The target is UPF0102 protein SAMN02910384_00277 from Pseudobutyrivibrio: MNNRKQGNDFEGLAADYLKRQGYDIIQQNFYCKMGEIDIVAKDESFLVFVEVKYRRTKSKGSAVEAVNFNKMRKICRCADVWLMQHKSPSDVSVRFDVVAIEEGHLSHFKNAFEYIPIC

The starting nanobody, numbered sequentially along its chain: QVQLVESGGGLVQAGGSLRLSCAASGFTSYLVYMAWYRQAPGKQRELVAAISIFGVTNYADFVKGRFTISRGNAKNTVYLQMNSLSVEDTAVYYCATLKFPSDTKLKAYWGQGTQVTVSS

The two are predicted to dock like this:
Amino acid sequence: MNNRKQGNDFEGLAADYLKRQGYDIIQQNFYCKMGEIDIVAKDESFLVFVEVKYRRTKSKGSAVEAVNFNKMRKICRCADVWLMQHKSPSDVSVRFDVVAIEEGHLSHFKNAFEYIPIC
Amino acid sequence: QVQLVESGGGLVQAGGSLRLSCAASGFTSYLVYMAWYRQAPGKQRELVAAISIFGVTNYADFVKGRFTISRGNAKNTVYLQMNSLSVEDTAVYYCATLKFPSDTKLKAYWGQGTQVTVSS
């Protein structure tokens, strides 16, 4: 098997996991000037923005480390753009999840952080 | 509660210009974006333009560079500069916003609308 797909396999593994959990995958790899969102999905009534983290080697930390504040801010700003482009104004529940993959183990952290508004 | 108040609509001759204004009051700092939608009689409400809190913009294809959405110097005010108007632009124009509260629910707010009528 060719290894050139291995970098994308982890987002694919996360998407497959979420599908098995009943999520509807709306979009993968949304990019904007503010950053990126790995997966946009729907879980029942929730619109879910998912960050996928991967670590191959444990040196000083693990893939289950919390997403740092700067990354959380970038995800929120990119979610703002996604919402503006894809969601007309209507009431909706929103959640930010993390899927961590480390040495073949997948952990799903629902509501891993709250929305960070612009001050 | 967030309230949206539109102004600047009216009657204009084809080829003319109008500037619509929308002011949000009773707001929190959690507005995600502000947008202009329009609805002509017998048609569905459609996006005209949107602007994020950062100034990132999104325009419907029919705008074709004729309209410009911008934020005012005061927070929570948005403008729609409409140039080169044609009779097809006749509609009620609505200001709308999506607010992110401190919990997990986005809330949508709509203004009452302002009539734009373009005469030939």
């Amino acid at each position: 098997m060719n290894n050139r797909k291995q970098g994308n396999d982890f987002e694919g593994l996360a998407a497959d996991y979420l599908k098995r959990q009943g999520y509807d995958i709306i979009q993968q790899n949304f990019y904007c000037k503010m950053g990126e969102i790995d997966i946009v999905a729907k879980d029942e009534s929730f619109l879910v923005f998912v960050e996928v983290k991967y670590r191959r080697t444990k040196s000083k930390g693990s893939a289950v480390e919390a997403v740092n504040f700067n990354k959380m801010r970038k995800i929120c700003r990119c979610a703002d753009v996604w919402l503006m482009q894809h969601k007309s104004p209507s009431d909706v529940s929103v959640r930010f999840d993390v899927v961590a993959i480390e040495e073949g183990h997948l952990s799903h952290f629902k509501n891993a952080f709250e929305y960070i508004p612009i001050c | 509660q967030v309230q949206l108040v539109e102004s600047g609509g009216g009657l204009v001759q084809a080829g003319g210009s109008l500037r619509l204004s929308c002011a949000a009051s009773g707001f929190t700092s959690y507005l995600v974006y502000m947008a202009w939608y329009r609805q002509a009689p017998g048609k569905q409400r459609e996006l005209v333009a949107a602007i994020s809190i950062f100034g990132v913009t999104n325009y419907a294809d029919f705008v074709k560079g004729r309209f410009t959405i911008s934020r005012g110097n005061a927070k929570n005010t948005v403008y729609l500069q409409m140039n080169s108007l044609s009779v097809e632009d006749t509609a009620v124009y609505y200001c709308a916003t999506l607010k992110f509260p401190s919990d997990t629910k986005l809330k949508a707010y709509w203004g009452q609308g302002t009539q734009v009528t373009v005469s030939s």

All structures and binding outcomes here are computed predictions, not measurements.

What happens with threonine in place of the binder's Ile53, a CDR2 residue resting against the target's Ile118?

Predicted affinity increases greatly, and this candidate becomes the working design. Thr53 only grazes Ile118, so added contact does not explain the gain. A smaller, more polar side chain may simply be easier to accommodate here.

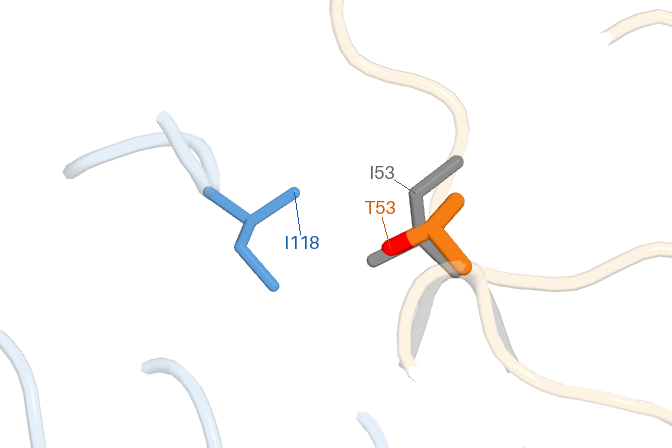
Threonine (orange) in place of Ile53 (gray), with the target's Ile118 in blue. These views use one predicted model apiece and draw its polar contacts as dashes; the description keeps to bonds found in a majority of the models.

In CDR3, Thr104 makes a backbone hydrogen bond with target Val94, while Ala108 lies against target Pro89 and Ser90 and bonds through its backbone to Asp91. What about asparagine in place of Thr104 and tyrosine in place of Ala108?

The pair is strongly disfavored by the calculation, which finds no reliable placement for the binder. Tyrosine may be too bulky beside the target loop, but either substitution could be responsible.

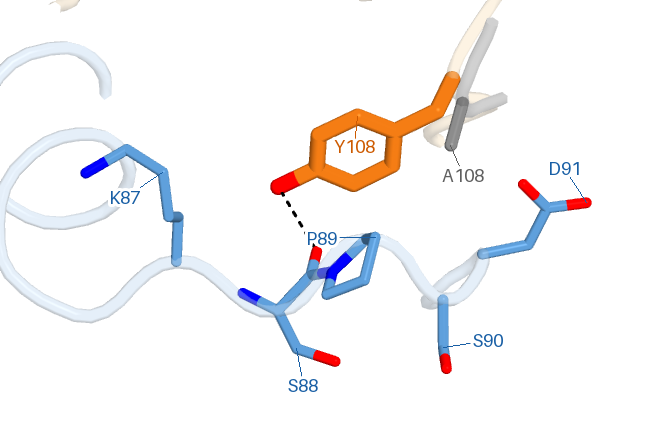
Tyrosine in place of Ala108, beside the target loop from Lys87 to Asp91.

How does the binder fare with glycine in place of Tyr30, which contacts target Tyr115 and Pro117 from CDR1, and threonine in place of Ala108, next to target Pro89 and Ser90?

It ranks worse than the working design. Both new residues make only faint contact, and the binder's Tyr33, Tyr37 and Ala96 lose their packing against Pro89. The missing aromatic ring and crowding by the branched threonine could each contribute.

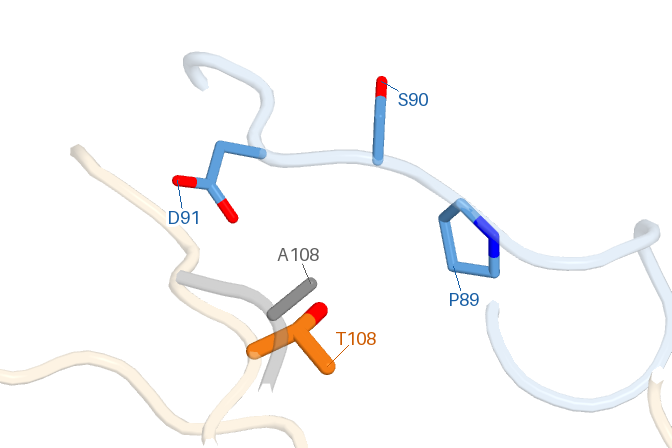
Threonine in place of Ala108, with target Pro89, Ser90 and Asp91.

Val56 in CDR2 sits against the target's Val81 and Met84. What does aspartate in its place do?

The predicted effect is negative. Asp56 trades those contacts for a salt bridge with target Lys33, and the binder's Phe54 loses contact with target Asp80. The charge pair apparently does not repay the lost hydrophobic packing.

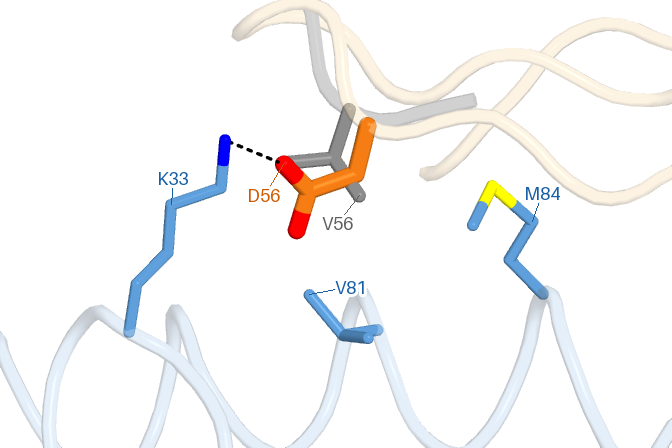
Aspartate in place of Val56, with target Lys33, Val81 and Met84.

What about phenylalanine in place of Ala50, which touches target Met84 from CDR2, together with isoleucine in place of Phe100, which meets target Val94 and Tyr115 from CDR3?

This candidate comes out far behind in the prediction, with no dependable model of the complex. A ring at position 50 may crowd Met84, and isoleucine may cover less of the target than Phe100 does, but the effects cannot be separated.

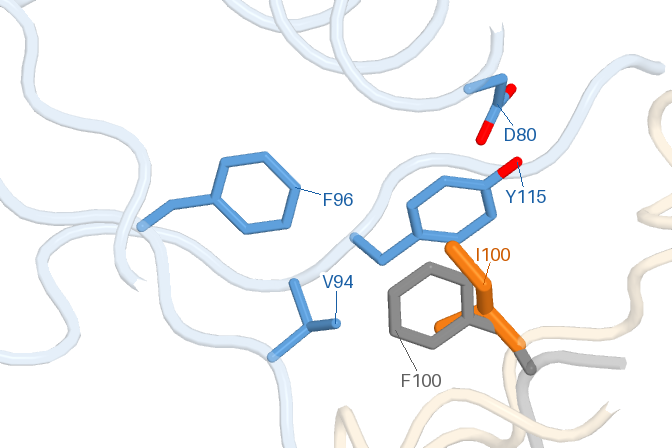
Isoleucine in place of Phe100, with target Asp80, Val94, Phe96 and Tyr115.

Asn58 in CDR2 also touches target Met84. What follows from glutamine in its place, plus histidine in place of Ala108, the neighbor of target Pro89 and Ser90?

Predicted affinity decreases sharply. Gln58 now lies against target Gln85, and His108 hydrogen-bonds to Ser90. Meanwhile the binder's Tyr33 loses its packing on target Leu83 and Pro89 and its hydrogen bond to the Lys87 backbone, losses that probably outweigh the new contacts.

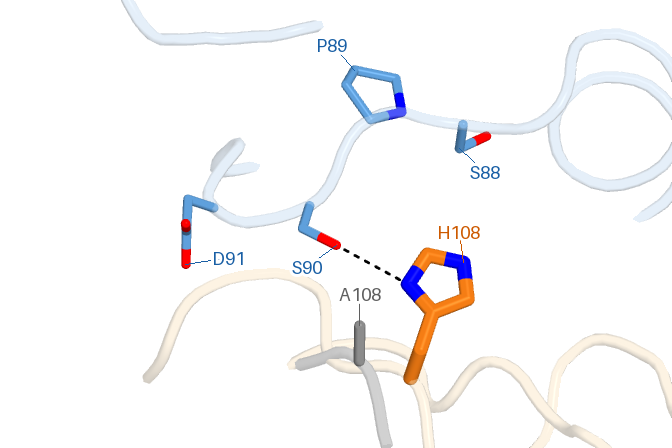
Histidine in place of Ala108, with target Ser88 through Asp91.

What if glycine stands in place of Ala50, removing the binder methyl group that meets target Met84?

The candidate ranks far worse. Gly50 hardly reaches Met84. The methyl group probably fills a small hydrophobic space, and glycine may also loosen the local backbone.

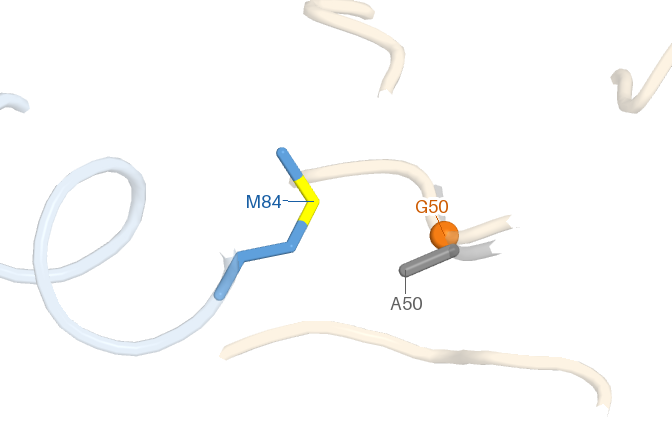
Glycine in place of Ala50, with target Met84.

Leu98 in CDR3 leans on the target's Pro89. How does histidine do in its place?

It is heavily disfavored by the calculation. His98 keeps the proline contact and adds a hydrogen bond to the backbone of target Ser90, while the binder's Phe54 loses touch with target Asp80. These contacts do not readily explain so large a drop, though partly burying a polar ring may be costly.

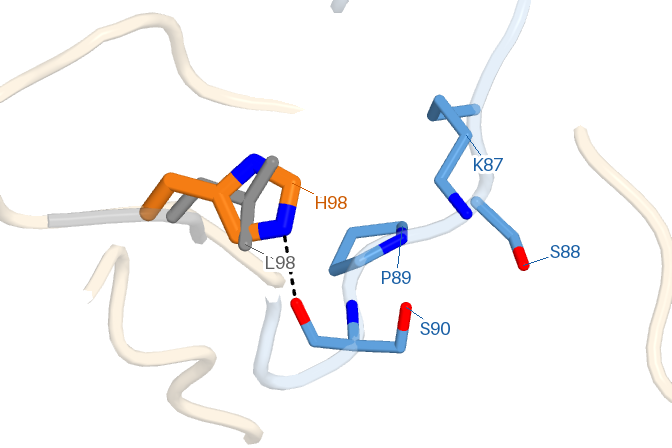
Histidine in place of Leu98, with target Lys87 through Ser90.

What is the effect of valine in place of Ile51, a CDR2 residue that only brushes target Met84?

Predicted affinity is essentially unchanged, and the working design keeps isoleucine. Val51 touches Met84 just as lightly, which suggests that this side chain adds little to the interface.

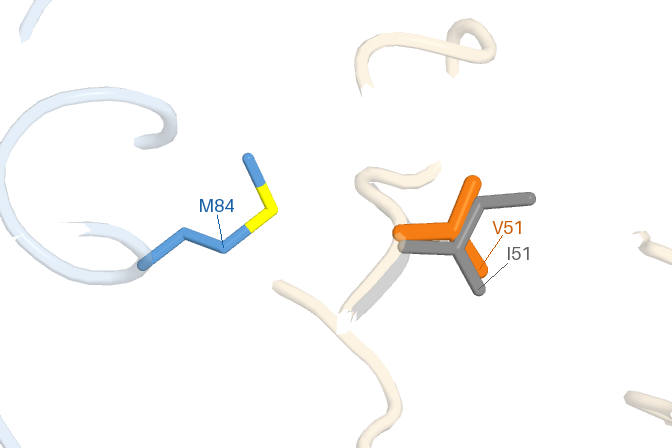
Valine in place of Ile51, with target Met84.

What does arginine in place of the binder's Ala108 do, where alanine nestles against target Pro89 and Ser90 and bonds to Asp91?

The predicted effect is strongly negative. Arg108 gives up those contacts for a hydrogen bond to the backbone of target Ser88, and the binder's Lys105 comes against Asp91. Binder Tyr33 again loses its hold on target Leu83, Lys87 and Pro89. A long side chain here seems enough by itself to shift the binder against the target loop.

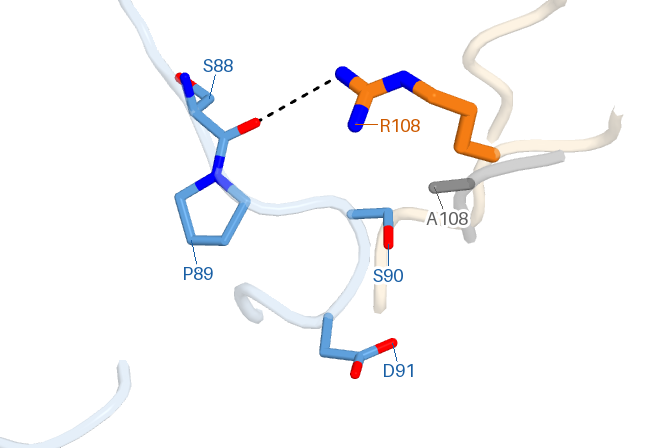
Arginine in place of Ala108, with target Ser88 through Asp91.

Ser52 in CDR2 makes only glancing contact with target Met84. What about threonine in its place?

The candidate comes out ahead in the prediction, and Thr52 joins Thr53 in the working design. It packs against both Val81 and Met84 of the target. The added methyl group likely improves the fit to this hydrophobic helix face while preserving a hydroxyl.

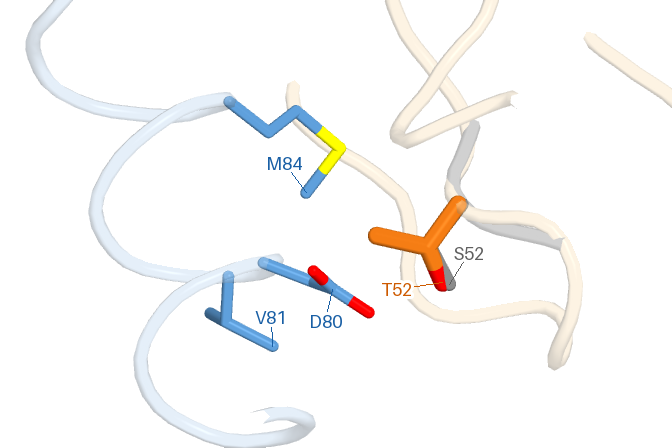
Threonine in place of Ser52, with target Asp80, Val81 and Met84.

How does the binder respond to phenylalanine in place of Ala108, at its contact with target Pro89, Ser90 and Asp91?

It ranks far worse, and no trustworthy bound arrangement emerges. Since an uncharged, nonpolar ring is disfavored here just as arginine is, size is the likely problem.

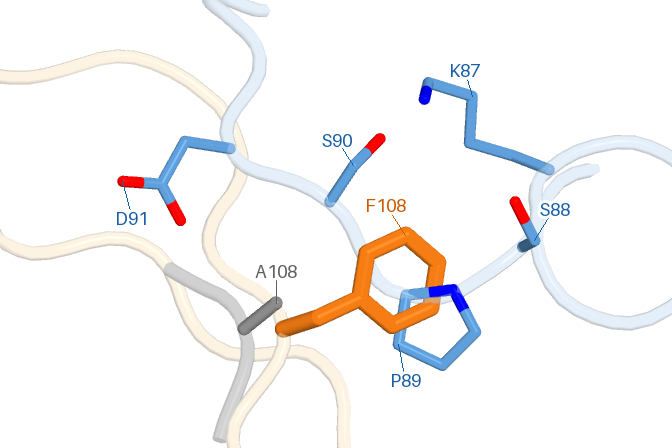
Phenylalanine in place of Ala108, overlaid on the earlier design's pose, with target Lys87 through Asp91.

What comes of aspartate in place of the binder's Asn58, which touches target Met84, combined with histidine in place of Ala108, against target Pro89 and Ser90?

Predicted affinity decreases steeply, and the modelled complex is too uncertain to yield contacts. Histidine fits the pattern of crowding at position 108, although a charge beside Met84 could also hurt.

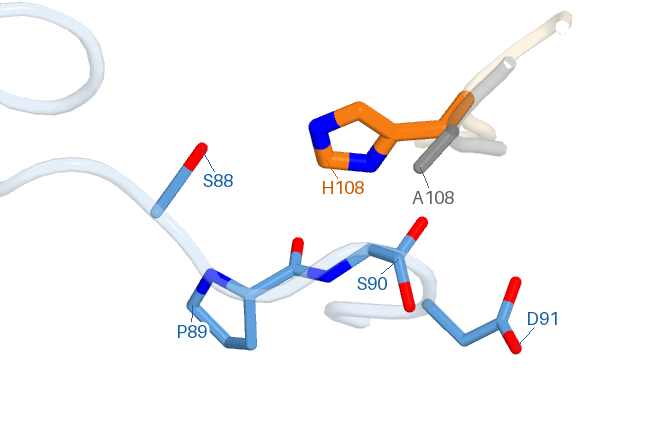
Histidine in place of Ala108, beside target Ser88, Pro89, Ser90 and Asp91.

Val32 in CDR1 contacts target Asp80 and Leu83, and the binder's Leu98 now just skims target Pro89 and Ser90. What about tryptophan in place of Val32 and lysine in place of Leu98?

The combination is strongly disfavored by the calculation, which cannot position the binder with confidence. Tryptophan may be too large against the helix, and lysine may bury an unpaired charge, but neither is tested alone.

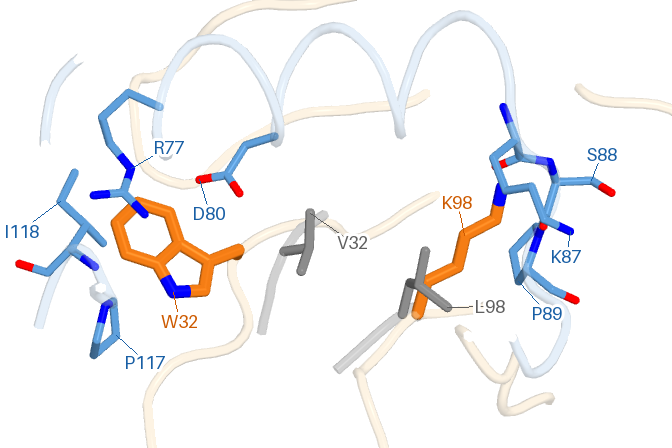
Tryptophan in place of Val32 and lysine in place of Leu98, overlaid on the earlier design's pose, with target residues including Asp80 and Pro89.

How does valine in place of the binder's Ala50, against target Met84, combine with proline in place of Thr53, which grazes target Ile118?

The candidate comes out far behind in the prediction, and its binding geometry is unresolved. Valine may overfill a space that glycine underfills, or proline may distort CDR2.

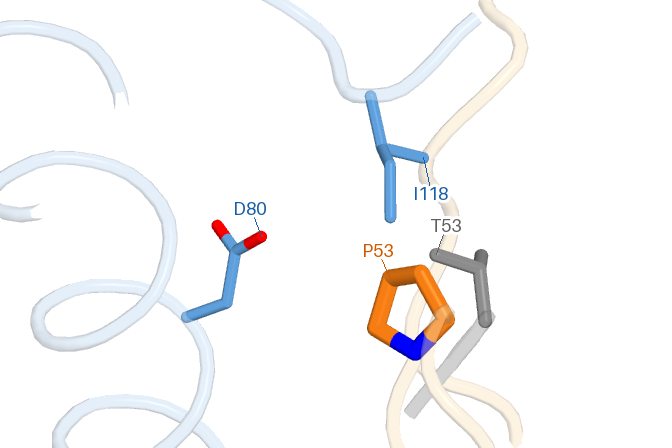
Proline in place of Thr53, overlaid on the earlier design's pose, with target Asp80 and Ile118.

Neither Leu31 in CDR1 nor Asp103 in CDR3 touches the target consistently. What happens with isoleucine in place of Leu31 and alanine in place of Asp103?

The predicted effect is positive, and both substitutions enter the working design. Ile31 still has no regular partner, while Ala103 settles against target Glu114. Removing a negative charge near that glutamate plausibly relieves repulsion, though Ile31 may contribute indirectly.

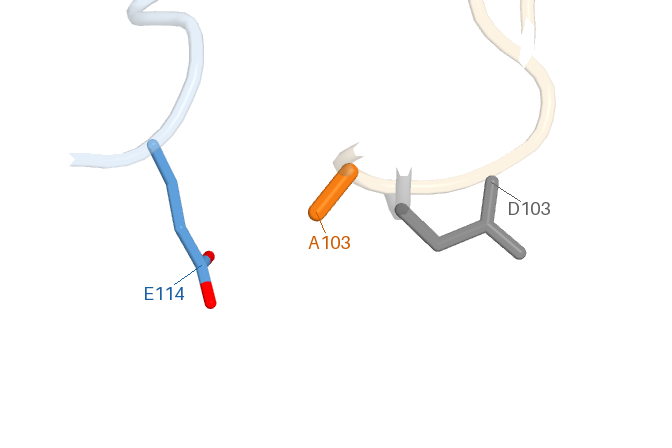
Alanine in place of Asp103, with target Glu114.

What about histidine in place of the binder's Thr52, which rests on target Met84, and tryptophan in place of Thr104, whose backbone pairs with target Val94?

This candidate ranks worse. His52 contacts target Met34, Asp80 and Met84 and hydrogen-bonds to Asp80, while Trp104 keeps the backbone bond and reaches target Phe46 and Ser93. The binder's Thr53, Val56 and Leu98 gain contacts too, but its Val32 and Tyr33 part from target Leu83, and Tyr33 loses its bond to Lys87. The larger side chains may be gaining new contacts at the expense of more valuable ones.

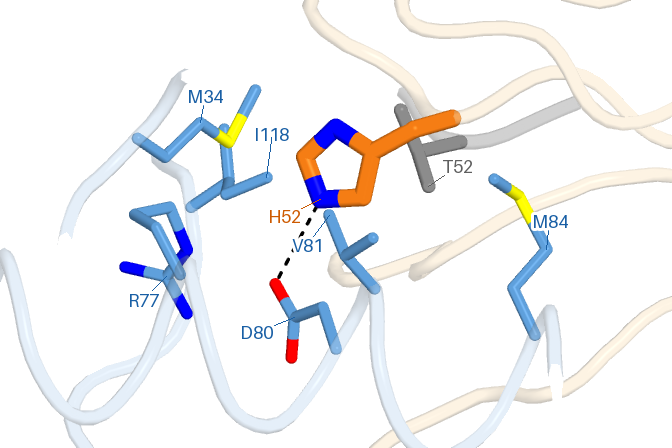
Histidine in place of Thr52, with target residues including Met34, Asp80, Val81 and Met84.

Which design leads overall?

It carries isoleucine in place of Leu31, threonine in place of both Ser52 and Ile53, and alanine in place of Asp103. It ranks far better than the start, and its interface is predicted with confidence.

Its sequence is: QVQLVESGGGLVQAGGSLRLSCAASGFTSYIVYMAWYRQAPGKQRELVAAITTFGVTNYADFVKGRFTISRGNAKNTVYLQMNSLSVEDTAVYYCATLKFPSATKLKAYWGQGTQVTVSS

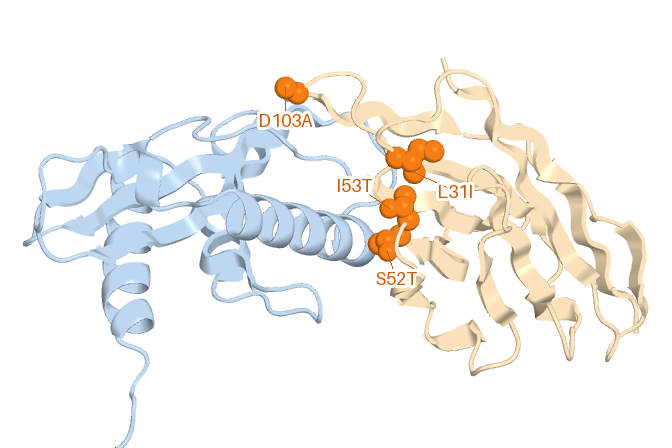
The whole final complex, with the target in pale blue, the binder in pale orange and the side chains that differ from the start as orange spheres.

What does this target want from a binder?

Along the target helix bearing Val81, Leu83 and Met84, the predictions favor compact, uncharged binder residues: Val32, Ala50, Thr52, Val56 and Asn58. Beside them, the aromatic Phe54 spans the helix and target Met34 and Ile118, with threonine preferred to isoleucine at binder position 53.

Around the target's Pro89, the favored designs place the rings of Tyr33, Tyr37 and Trp110, the nonpolar Leu98, and the small Ala96 and Ala108. Tyr33 links this loop to the helix, and its contacts are lost in several disfavored candidates. In CDR3, Thr104 and Leu106 make backbone bonds to target Val94 and Val92, Phe100 covers target Val94 and Tyr115, and a neutral Ala103 faces target Glu114.

The predictions argue against anything larger than alanine at binder position 108, glycine at 50, aspartate at 56 and histidine at 98, and less directly against added bulk at 50. They favor preserving close nonpolar packing over adding a hydrogen bond or salt bridge that disturbs it.